# Tuning a nanobody against a DUF5753 protein

The surface this nanobody covers is mostly β-strand, with hydrophobic side chains set among polar ones and backbone groups available for hydrogen bonding. It belongs to a DUF5753 domain-containing protein from Streptomycetaceae. All structures and outcomes here are computed rather than measured, so real binding may differ.

Target sequence: MTPMRRDAVYDHRAQQSALPVLVHYDDGGTAESLLVLTPDQVELYAIQFERLISQREQAQGNAA

Starting nanobody: EVQLLESGGGLVQAGDSLRLSCAASGRTFSIDATGWFRQAPGKEREFVAAIFYIGDITYYADSVKGRFTISRDNAKNTVYLQMNSLKPEDTAIYYCAAATLRNGIWNTRDDNYDYWGQGTQVTVSS

Backbone model:
């Protein structure tokens, strides 16, 4: 599964978020897909991504 | 329960346009994605286009990109497929399908759709 260059979106009606991804199958086929997330999952990953960004910045120094 | 009814099919000539409609009834607020599939005689059913409620995200098969447009009218619970520049190879029964998205991965393959219409015939003569 790989991210696609499309915006993630939120739907308050269903309280869901979706991230466009490309699914790769063993037969070489692909499927354009959505990774559907709950609000709690979105908050969890936001924290994890902020930590990853900080770790990279520390490794590179305080680069701009 | 969700029921889907396709309409708008018919016989046209190459180069013509048609607009298919997929009217939904029942528990329509549970529909998160609507797609169009088509099946020609002796061939496997193939994905044509899909539209998601979330973000109005759309997907198209490569064979129809630039010619077909999927859209939605939420007030009418209806999804449309505008088919322009029709070719004889577009001849098929066109099916509307709908899904409720669940936590996890969802894709455009037909094994992820929960509800299906009966189909409407589109015939494009040369």
């Amino acid at each position: 599964m790989t991210p696609m260059r499309r915006d993630a979106v939120y739907d308050h009606r269903a309280q869901q978020s979706a991230l466009p991804v490309l699914v790769h199958y063993d037969d070489g086929g692909t499927a354009e897909s959505l990774l559907v997330l709950t609000p709690d999952q979105v908050e969890l990953y936001a924290i994890q991504f902020e930590r990853l960004i900080s770790q990279r910045e520390q490794a590179q120094g305080n680069a701009a | 329960e969700v029921q889907l009814l396709e309409s708008g099919g018919g016989l046209v000539q190459a180069g013509d346009s048609l607009r298919l409609s997929c009217a939904a009834s029942g528990r329509t607020f549970s529909i998160d994605a609507t797609g169009w599939f088509r099946q020609a005689p002796g061939k496997e059913r193939e994905f044509v286009a899909a539209i998601f409620y979330i973000g109005d995200i759309t997907y198209y098969a490569d064979s129809v990109k630039g010619r077909f447009t999927i859209s939605r009218d939420n007030a009418k619970n209806t999804v449309y497929l505008q088919m322009n520049s029709l070719k004889p190879e577009d001849t098929a029964i066109y099916y509307c399908a709908a899904a409720t998205l669940r936590n996890g991965i969802w894709n455009t393959r037909d094994d992820n759709y929960d509800y299906w219409g009966q189909g409407t015939q589109v015939t494009v003569s040369s």

Numbering is sequential along each chain and follows no antibody scheme.

In the starting model, all three binding loops reach the target. CDR1 forms a salt bridge from Asp32 to target Arg13, CDR2 rests on residues including target Val9 and Leu34, and CDR3 bonds backbone to backbone with target Leu34 and Val36. Each trial makes two swaps in the parent, the best nanobody so far, and is compared with it.

## Trial 1: Y53F and G104V

What happens with Y53F in CDR2 and G104V in CDR3?

Prediction: The variant comes out behind the parent. Binder Tyr53 has no steady contact, whereas Gly104 bonds backbone to backbone with target Val36. The variant cannot be placed confidently, perhaps because valine restricts a backbone that needs glycine's freedom.

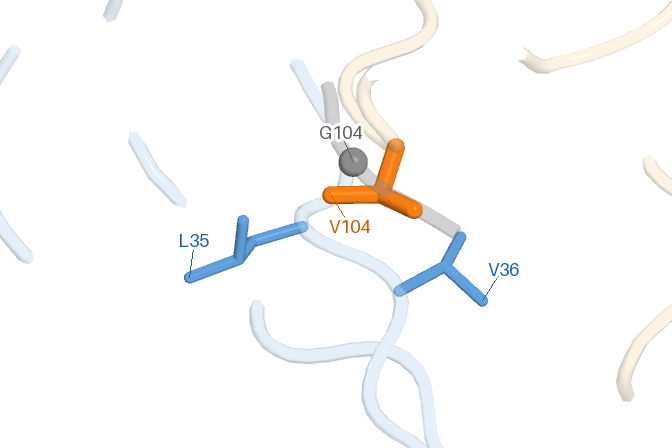
G104V beside target Leu35 and Val36, with the old side chain gray, the new one orange and target residues blue. Each close-up shows one of several predicted models, with close polar atoms joined by dashes; the text goes by what most predictions agree on, which may be fewer bonds.

## Trial 2: N107Y and R109E

How does CDR3 respond to N107Y and R109E?

Prediction: These swaps are predicted to impair binding. Binder Asn107 hydrogen-bonds to target Tyr25, which binder Arg109 also touches. No reliable pose emerges, and either the added bulk or the reversed charge could be responsible.

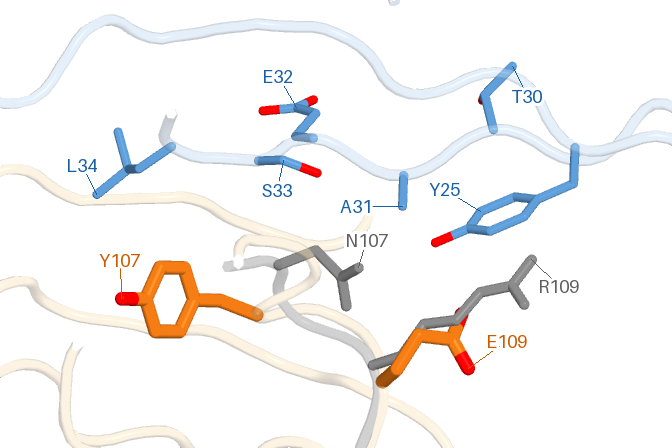
N107Y and R109E laid onto the parent's pose, near target Tyr25, Ala31 and Ser33.

## Trial 3: D32S and G104W

What about D32S together with G104W?

Prediction: This is a poorer predicted binder. Serine removes the charge that binder Asp32 pairs with target Arg13, and tryptophan adds bulk where binder Gly104 meets target Val36. Either might explain why the new pose is uncertain.

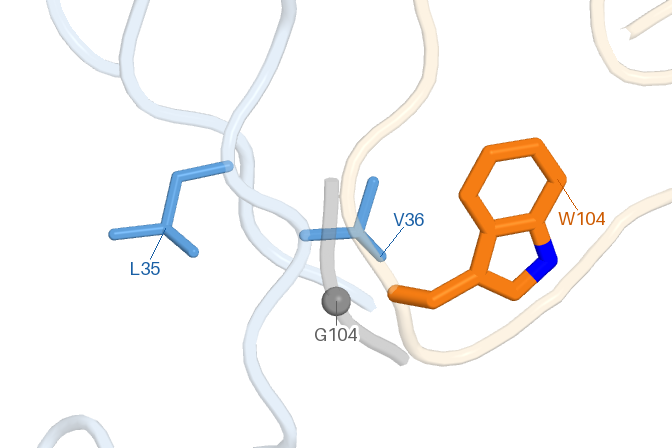
G104W laid onto the parent's pose, beside target Leu35 and Val36.

## Trial 4: T58F and N107S

Where do T58F and N107S lead?

Prediction: The pair is predicted to be beneficial, and both swaps enter the parent. Binder Thr58 only grazes target Arg6, while Phe58 hydrogen-bonds to it through the binder's backbone. Binder Ser107 gives up asparagine's contacts with target Tyr25 and Ala31 but hydrogen-bonds to target Ser33, a plausible fit for a short hydroxyl side chain close to a strand.

Other contacts shift too. Binder Phe52 gains target Val36, binder Ile54 trades target Val9 and Ala18 for Ala14 and Gln16, and binder Tyr59 loses its bond to the backbone of target Ser33. Neither swap can take sole credit.

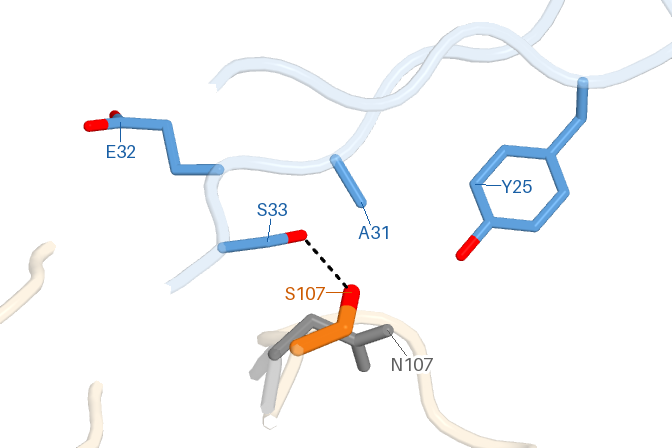
N107S with target Tyr25, Ala31, Glu32 and Ser33.

## Trial 5: I105Y and W106V

What follows from the neighboring swaps I105Y and W106V?

Prediction: The design falls behind its parent. Binder Ile105 only brushes the target, but Trp106 lies against target Leu34 and pairs with its backbone. Losing that broad ring may matter, though the variant gives no dependable pose to check.

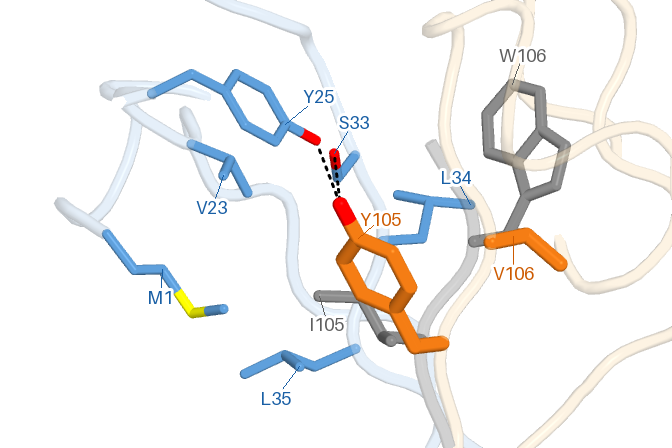
I105Y and W106V near target Val23, Ser33 and Leu34.

## Trial 6: L101I and N112I

How do two isoleucines, L101I and N112I, fare?

Prediction: They are predicted to be strongly deleterious. Binder Leu101 rests on target Val36, and binder Asn112 hardly reaches target Tyr25. The variant has no clear placement, and these modest contacts do not explain so large a drop.

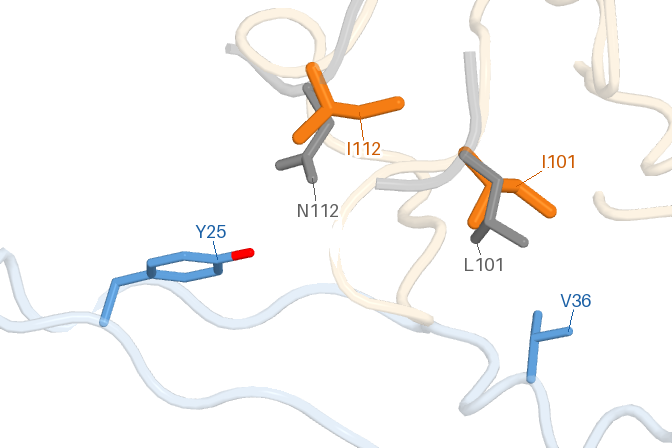
L101I and N112I with target Tyr25 and Val36.

## Trial 7: G55H and Y59W

What do G55H and Y59W do to CDR2?

Prediction: The result is a much poorer predicted binder. The backbone of binder Gly55 hydrogen-bonds to target Asp11, while binder Tyr59 sits against target Arg6, Glu32 and Leu34. Both replacements are larger, so crowding may be why no convincing complex appears.

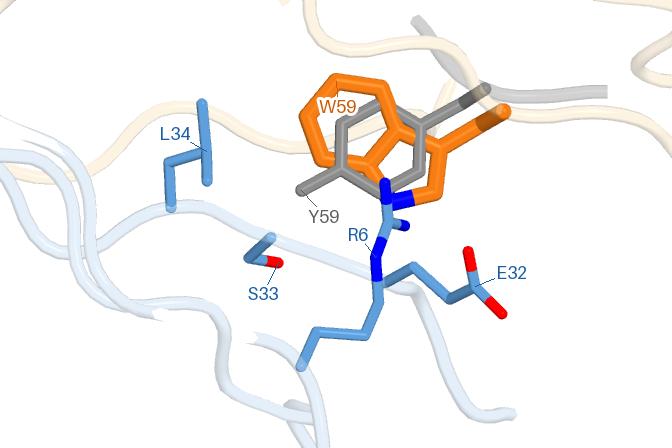
Y59W among target Arg6, Glu32 and Leu34.

## Trial 8: Y53F and W106Y

What comes of exchanging aromatics through Y53F and W106Y?

Prediction: The exchange is predicted to impair binding severely. Binder Tyr53 only skims target Asp11 and Arg13, so suspicion falls more on shrinking binder Trp106, which covers target Leu34. With the new pose unresolved, that remains an inference.

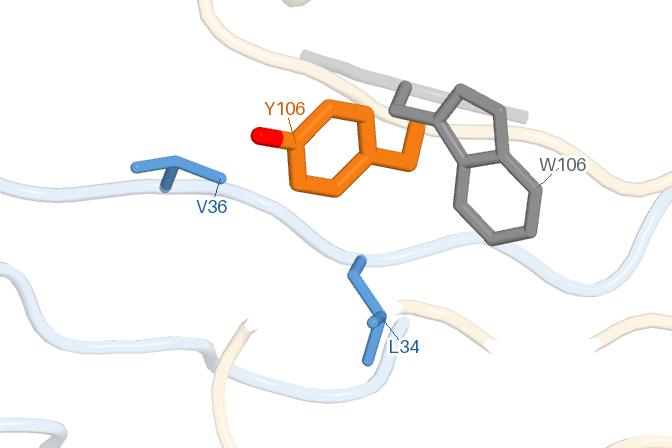
W106Y beside target Leu34 and Val36.

## Trial 9: F52L and G55L

How does the nanobody take F52L with G55L?

Prediction: It comes out far behind, with no trustworthy pose. Leucine may cover target Leu34 and Val36 less well than binder Phe52 does. In place of binder Gly55, it may obstruct the backbone's approach to target Asp11.

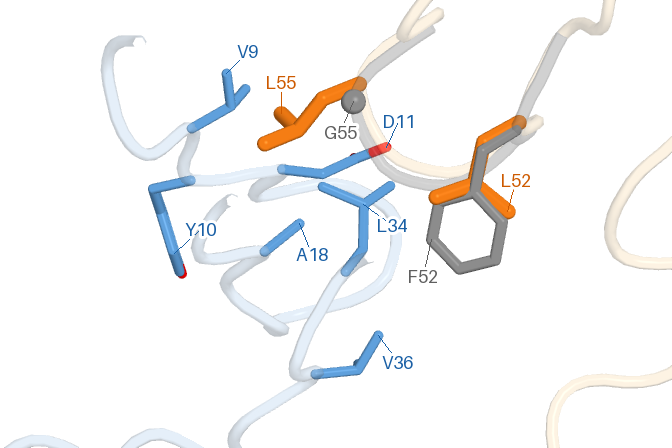
F52L and G55L laid onto the parent's pose, near target Asp11, Leu34 and Val36.

## Trial 10: A33G and Y59F

What is the effect of trimming with A33G and Y59F?

Prediction: The swaps are predicted to improve binding, and both carry forward. Binder position 33 has no steady contact before or after. Binder Phe59 keeps tyrosine's packing against target Arg6, Glu32 and Leu34, suggesting that the ring suffices without its hydroxyl. The unchanged contacts leave the gain itself unexplained.

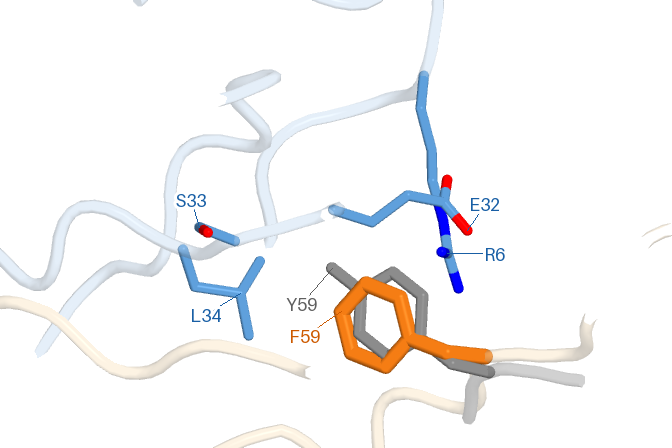
Y59F with target Arg6, Glu32 and Leu34.

## Trial 11: G55F and G104W

What if two glycines become aromatics, through G55F and G104W?

Prediction: This combination is predicted to be highly deleterious. Binder Gly55 and Gly104 make backbone hydrogen bonds to target Asp11 and Val36, respectively. Large rings may prevent such close approaches, and the variant finds no settled position.

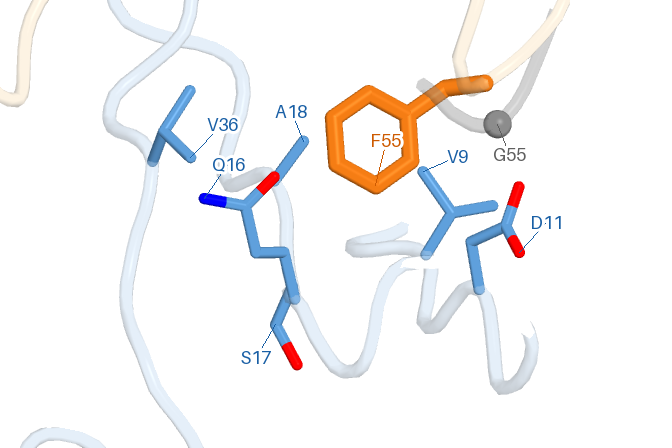
G55F near target Val9, Asp11 and Gln16.

## Trial 12: L101V and I105F

How do the hydrophobic swaps L101V and I105F play out?

Prediction: The variant is a better predicted binder and becomes the parent. Binder Val101 keeps leucine's contact with target Val36. Where binder Ile105 only grazes target Met1, Leu34 and Leu35, Phe105 lies against target Val23 and Ser33.

The broader ring plausibly fills space left open, although neither swap is tested alone. The similar I105Y and L101I appear in losing designs, but with different partner swaps.

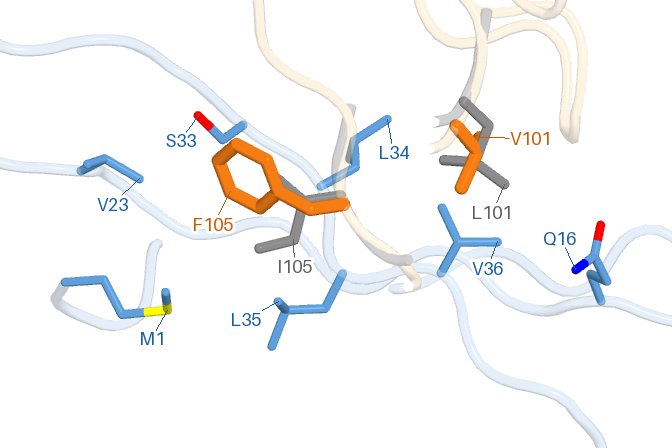
L101V and I105F with target Val23, Ser33 and Val36.

## Trial 13: G104R and S107V

What do G104R and S107V bring?

Prediction: They put the design far behind the parent. Arginine adds a long, charged chain where binder Gly104 pairs with target Val36, and valine lacks the hydroxyl that binder Ser107 offers target Ser33. Either could account for the lack of a reliable pose.

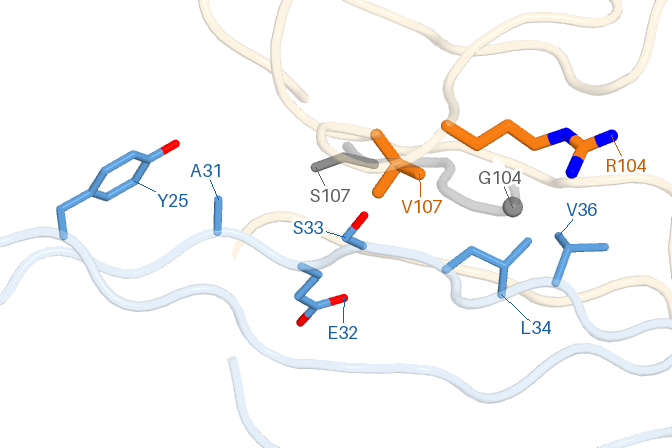
G104R and S107V near target Ser33, Leu34 and Val36.

## Trial 14: I54N and F59K

How does a more polar CDR2, with I54N and F59K, compare?

Prediction: It makes a far poorer predicted binder, with its placement in doubt. Binder Ile54 touches target Asp11, Ala14 and Gln16, and binder Phe59 touches target Arg6, Glu32 and Leu34. Even polar target residues have carbon-rich stretches, which may suit nonpolar partners better.

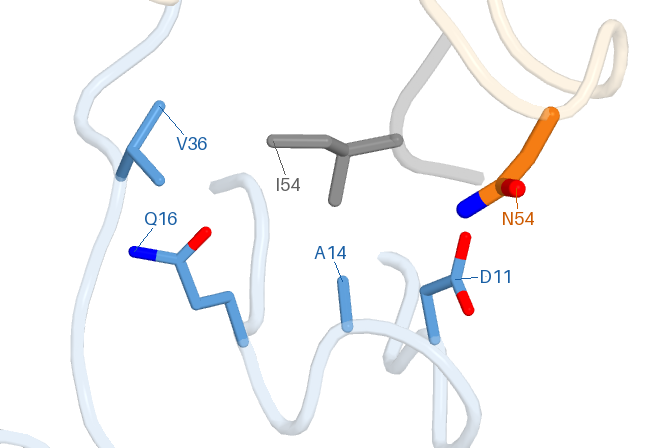
I54N laid onto the parent's pose, near target Asp11, Ala14 and Gln16.

## Trial 15: G104V and R109V

What results from two valines, G104V and R109V?

Prediction: Binding is predicted to be greatly impaired, and the pose is unclear. Valine may distort the backbone pairing of binder position 104 with target Val36. At binder position 109, it may be too short to reach target Tyr25 as arginine does.

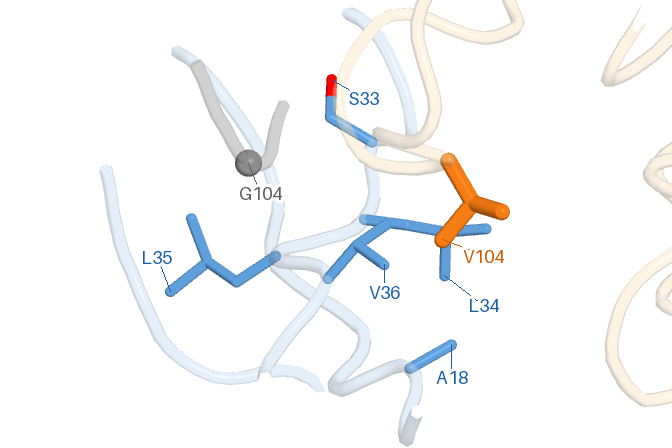
G104V laid onto the parent's pose, beside target Leu34, Leu35 and Val36.

## Trial 16: I54V and W106E

Where do I54V and W106E leave the design?

Prediction: It lands far behind, without a credible pose. Valine shortens binder Ile54 where it meets target Asp11, Ala14 and Gln16. Glutamate replaces the ring of binder Trp106 with a charge, probably a poor match for hydrophobic target Leu34.

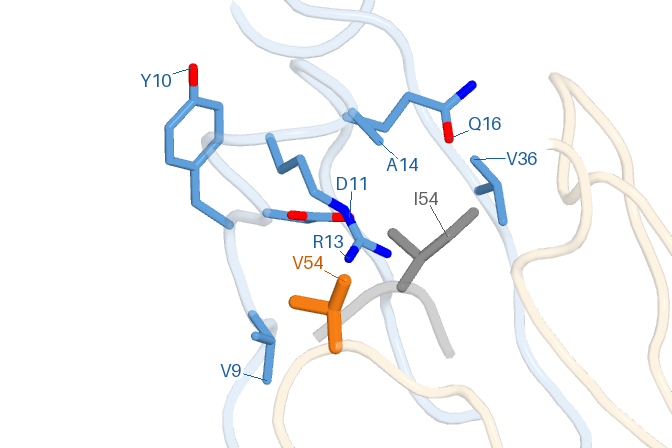
I54V among target Asp11, Ala14 and Gln16.

## Trial 17: S107H and T108H

What about adjacent histidines, S107H and T108H?

Prediction: The pair is predicted to be very deleterious. Binder Ser107 hydrogen-bonds to target Ser33, and binder Thr108 holds the backbone of target Glu32 through both backbone and side chain. The variant's arrangement is uncertain, but rings may not fit where these small hydroxyl residues do.

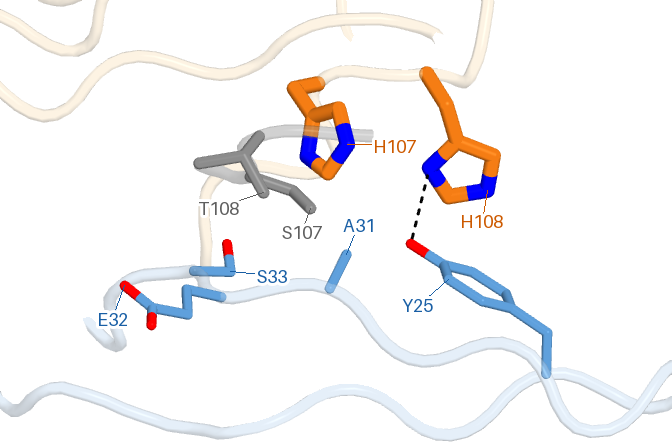
S107H and T108H beside target Glu32 and Ser33.

## Trial 18: F52L and R109L

How does F52L fare alongside R109L?

Prediction: Together they give a much poorer predicted binder. Binder Phe52 spans target Leu34 and Val36, and binder Arg109 leans on target Tyr25. No firm pose remains, hinting that shape and reach matter beyond hydrophobicity.

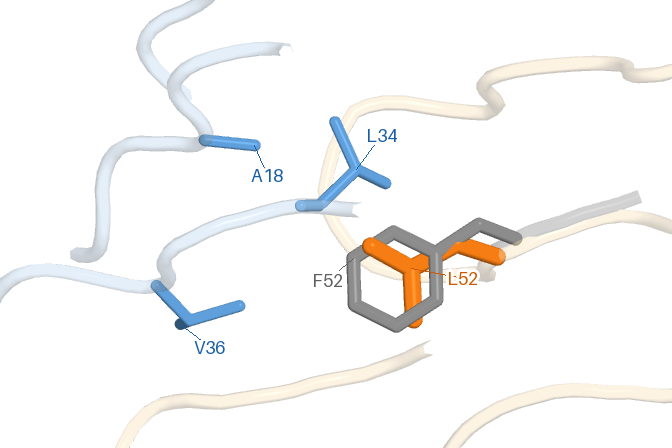
F52L with target Ala18, Leu34 and Val36.

## Trial 19: F52N and W106P

What happens with F52N and W106P?

Prediction: The variant comes out far behind and cannot be positioned reliably. Both swaps remove aromatic rings that touch target Leu34. Proline also lacks a backbone NH, so it probably disrupts the pairing between binder position 106 and that leucine.

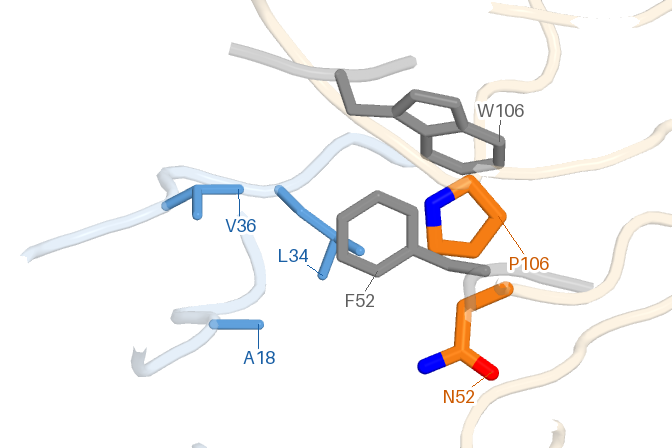
F52N and W106P laid onto the parent's pose, near target Leu34 and Val36.

## The resulting nanobody

The best design overall comes from trial 12 and carries A33G, T58F, Y59F, L101V, I105F and N107S. It is a far better predicted binder than the start, though its modelled interface is only moderately confident.

Final sequence: EVQLLESGGGLVQAGDSLRLSCAASGRTFSIDGTGWFRQAPGKEREFVAAIFYIGDIFFYADSVKGRFTISRDNAKNTVYLQMNSLKPEDTAIYYCAAATVRNGFWSTRDDNYDYWGQGTQVTVSS

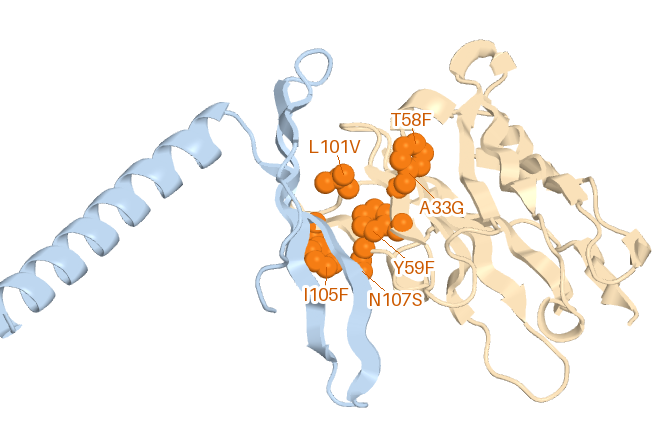
The final complex, with the target pale blue, the binder pale orange and side chains that differ from the start as orange spheres.

## What this target wants from a binder

The predictions favor a CDR3 that pairs with a target strand, joining the backbones of binder Gly104, Trp106 and Thr108 to target Val36, Leu34 and Glu32. Small hydroxyl residues appear to suit binder positions 107 and 108, with Arg109 reaching target Tyr25. In CDR2, the backbones of Gly55 and Phe58 bond to target Asp11 and Arg6.

Around these bonds, the favored packing is largely aromatic. Binder Phe52, Phe59 and Trp106 gather on target Leu34, and binder Phe105 meets target Val23. Binder Ile54, Ile57 and Val101 add aliphatic contacts.

The predictions argue against adding side chains at binder Gly55 or Gly104, shrinking Phe52 or Trp106, making positions 54 and 59 strongly polar, or putting rings at 107 and 108. Because every swap comes with a partner, these preferences are inferences, best supported at Gly55, Gly104 and Trp106, where varied replacements all appear in poorer predicted binders.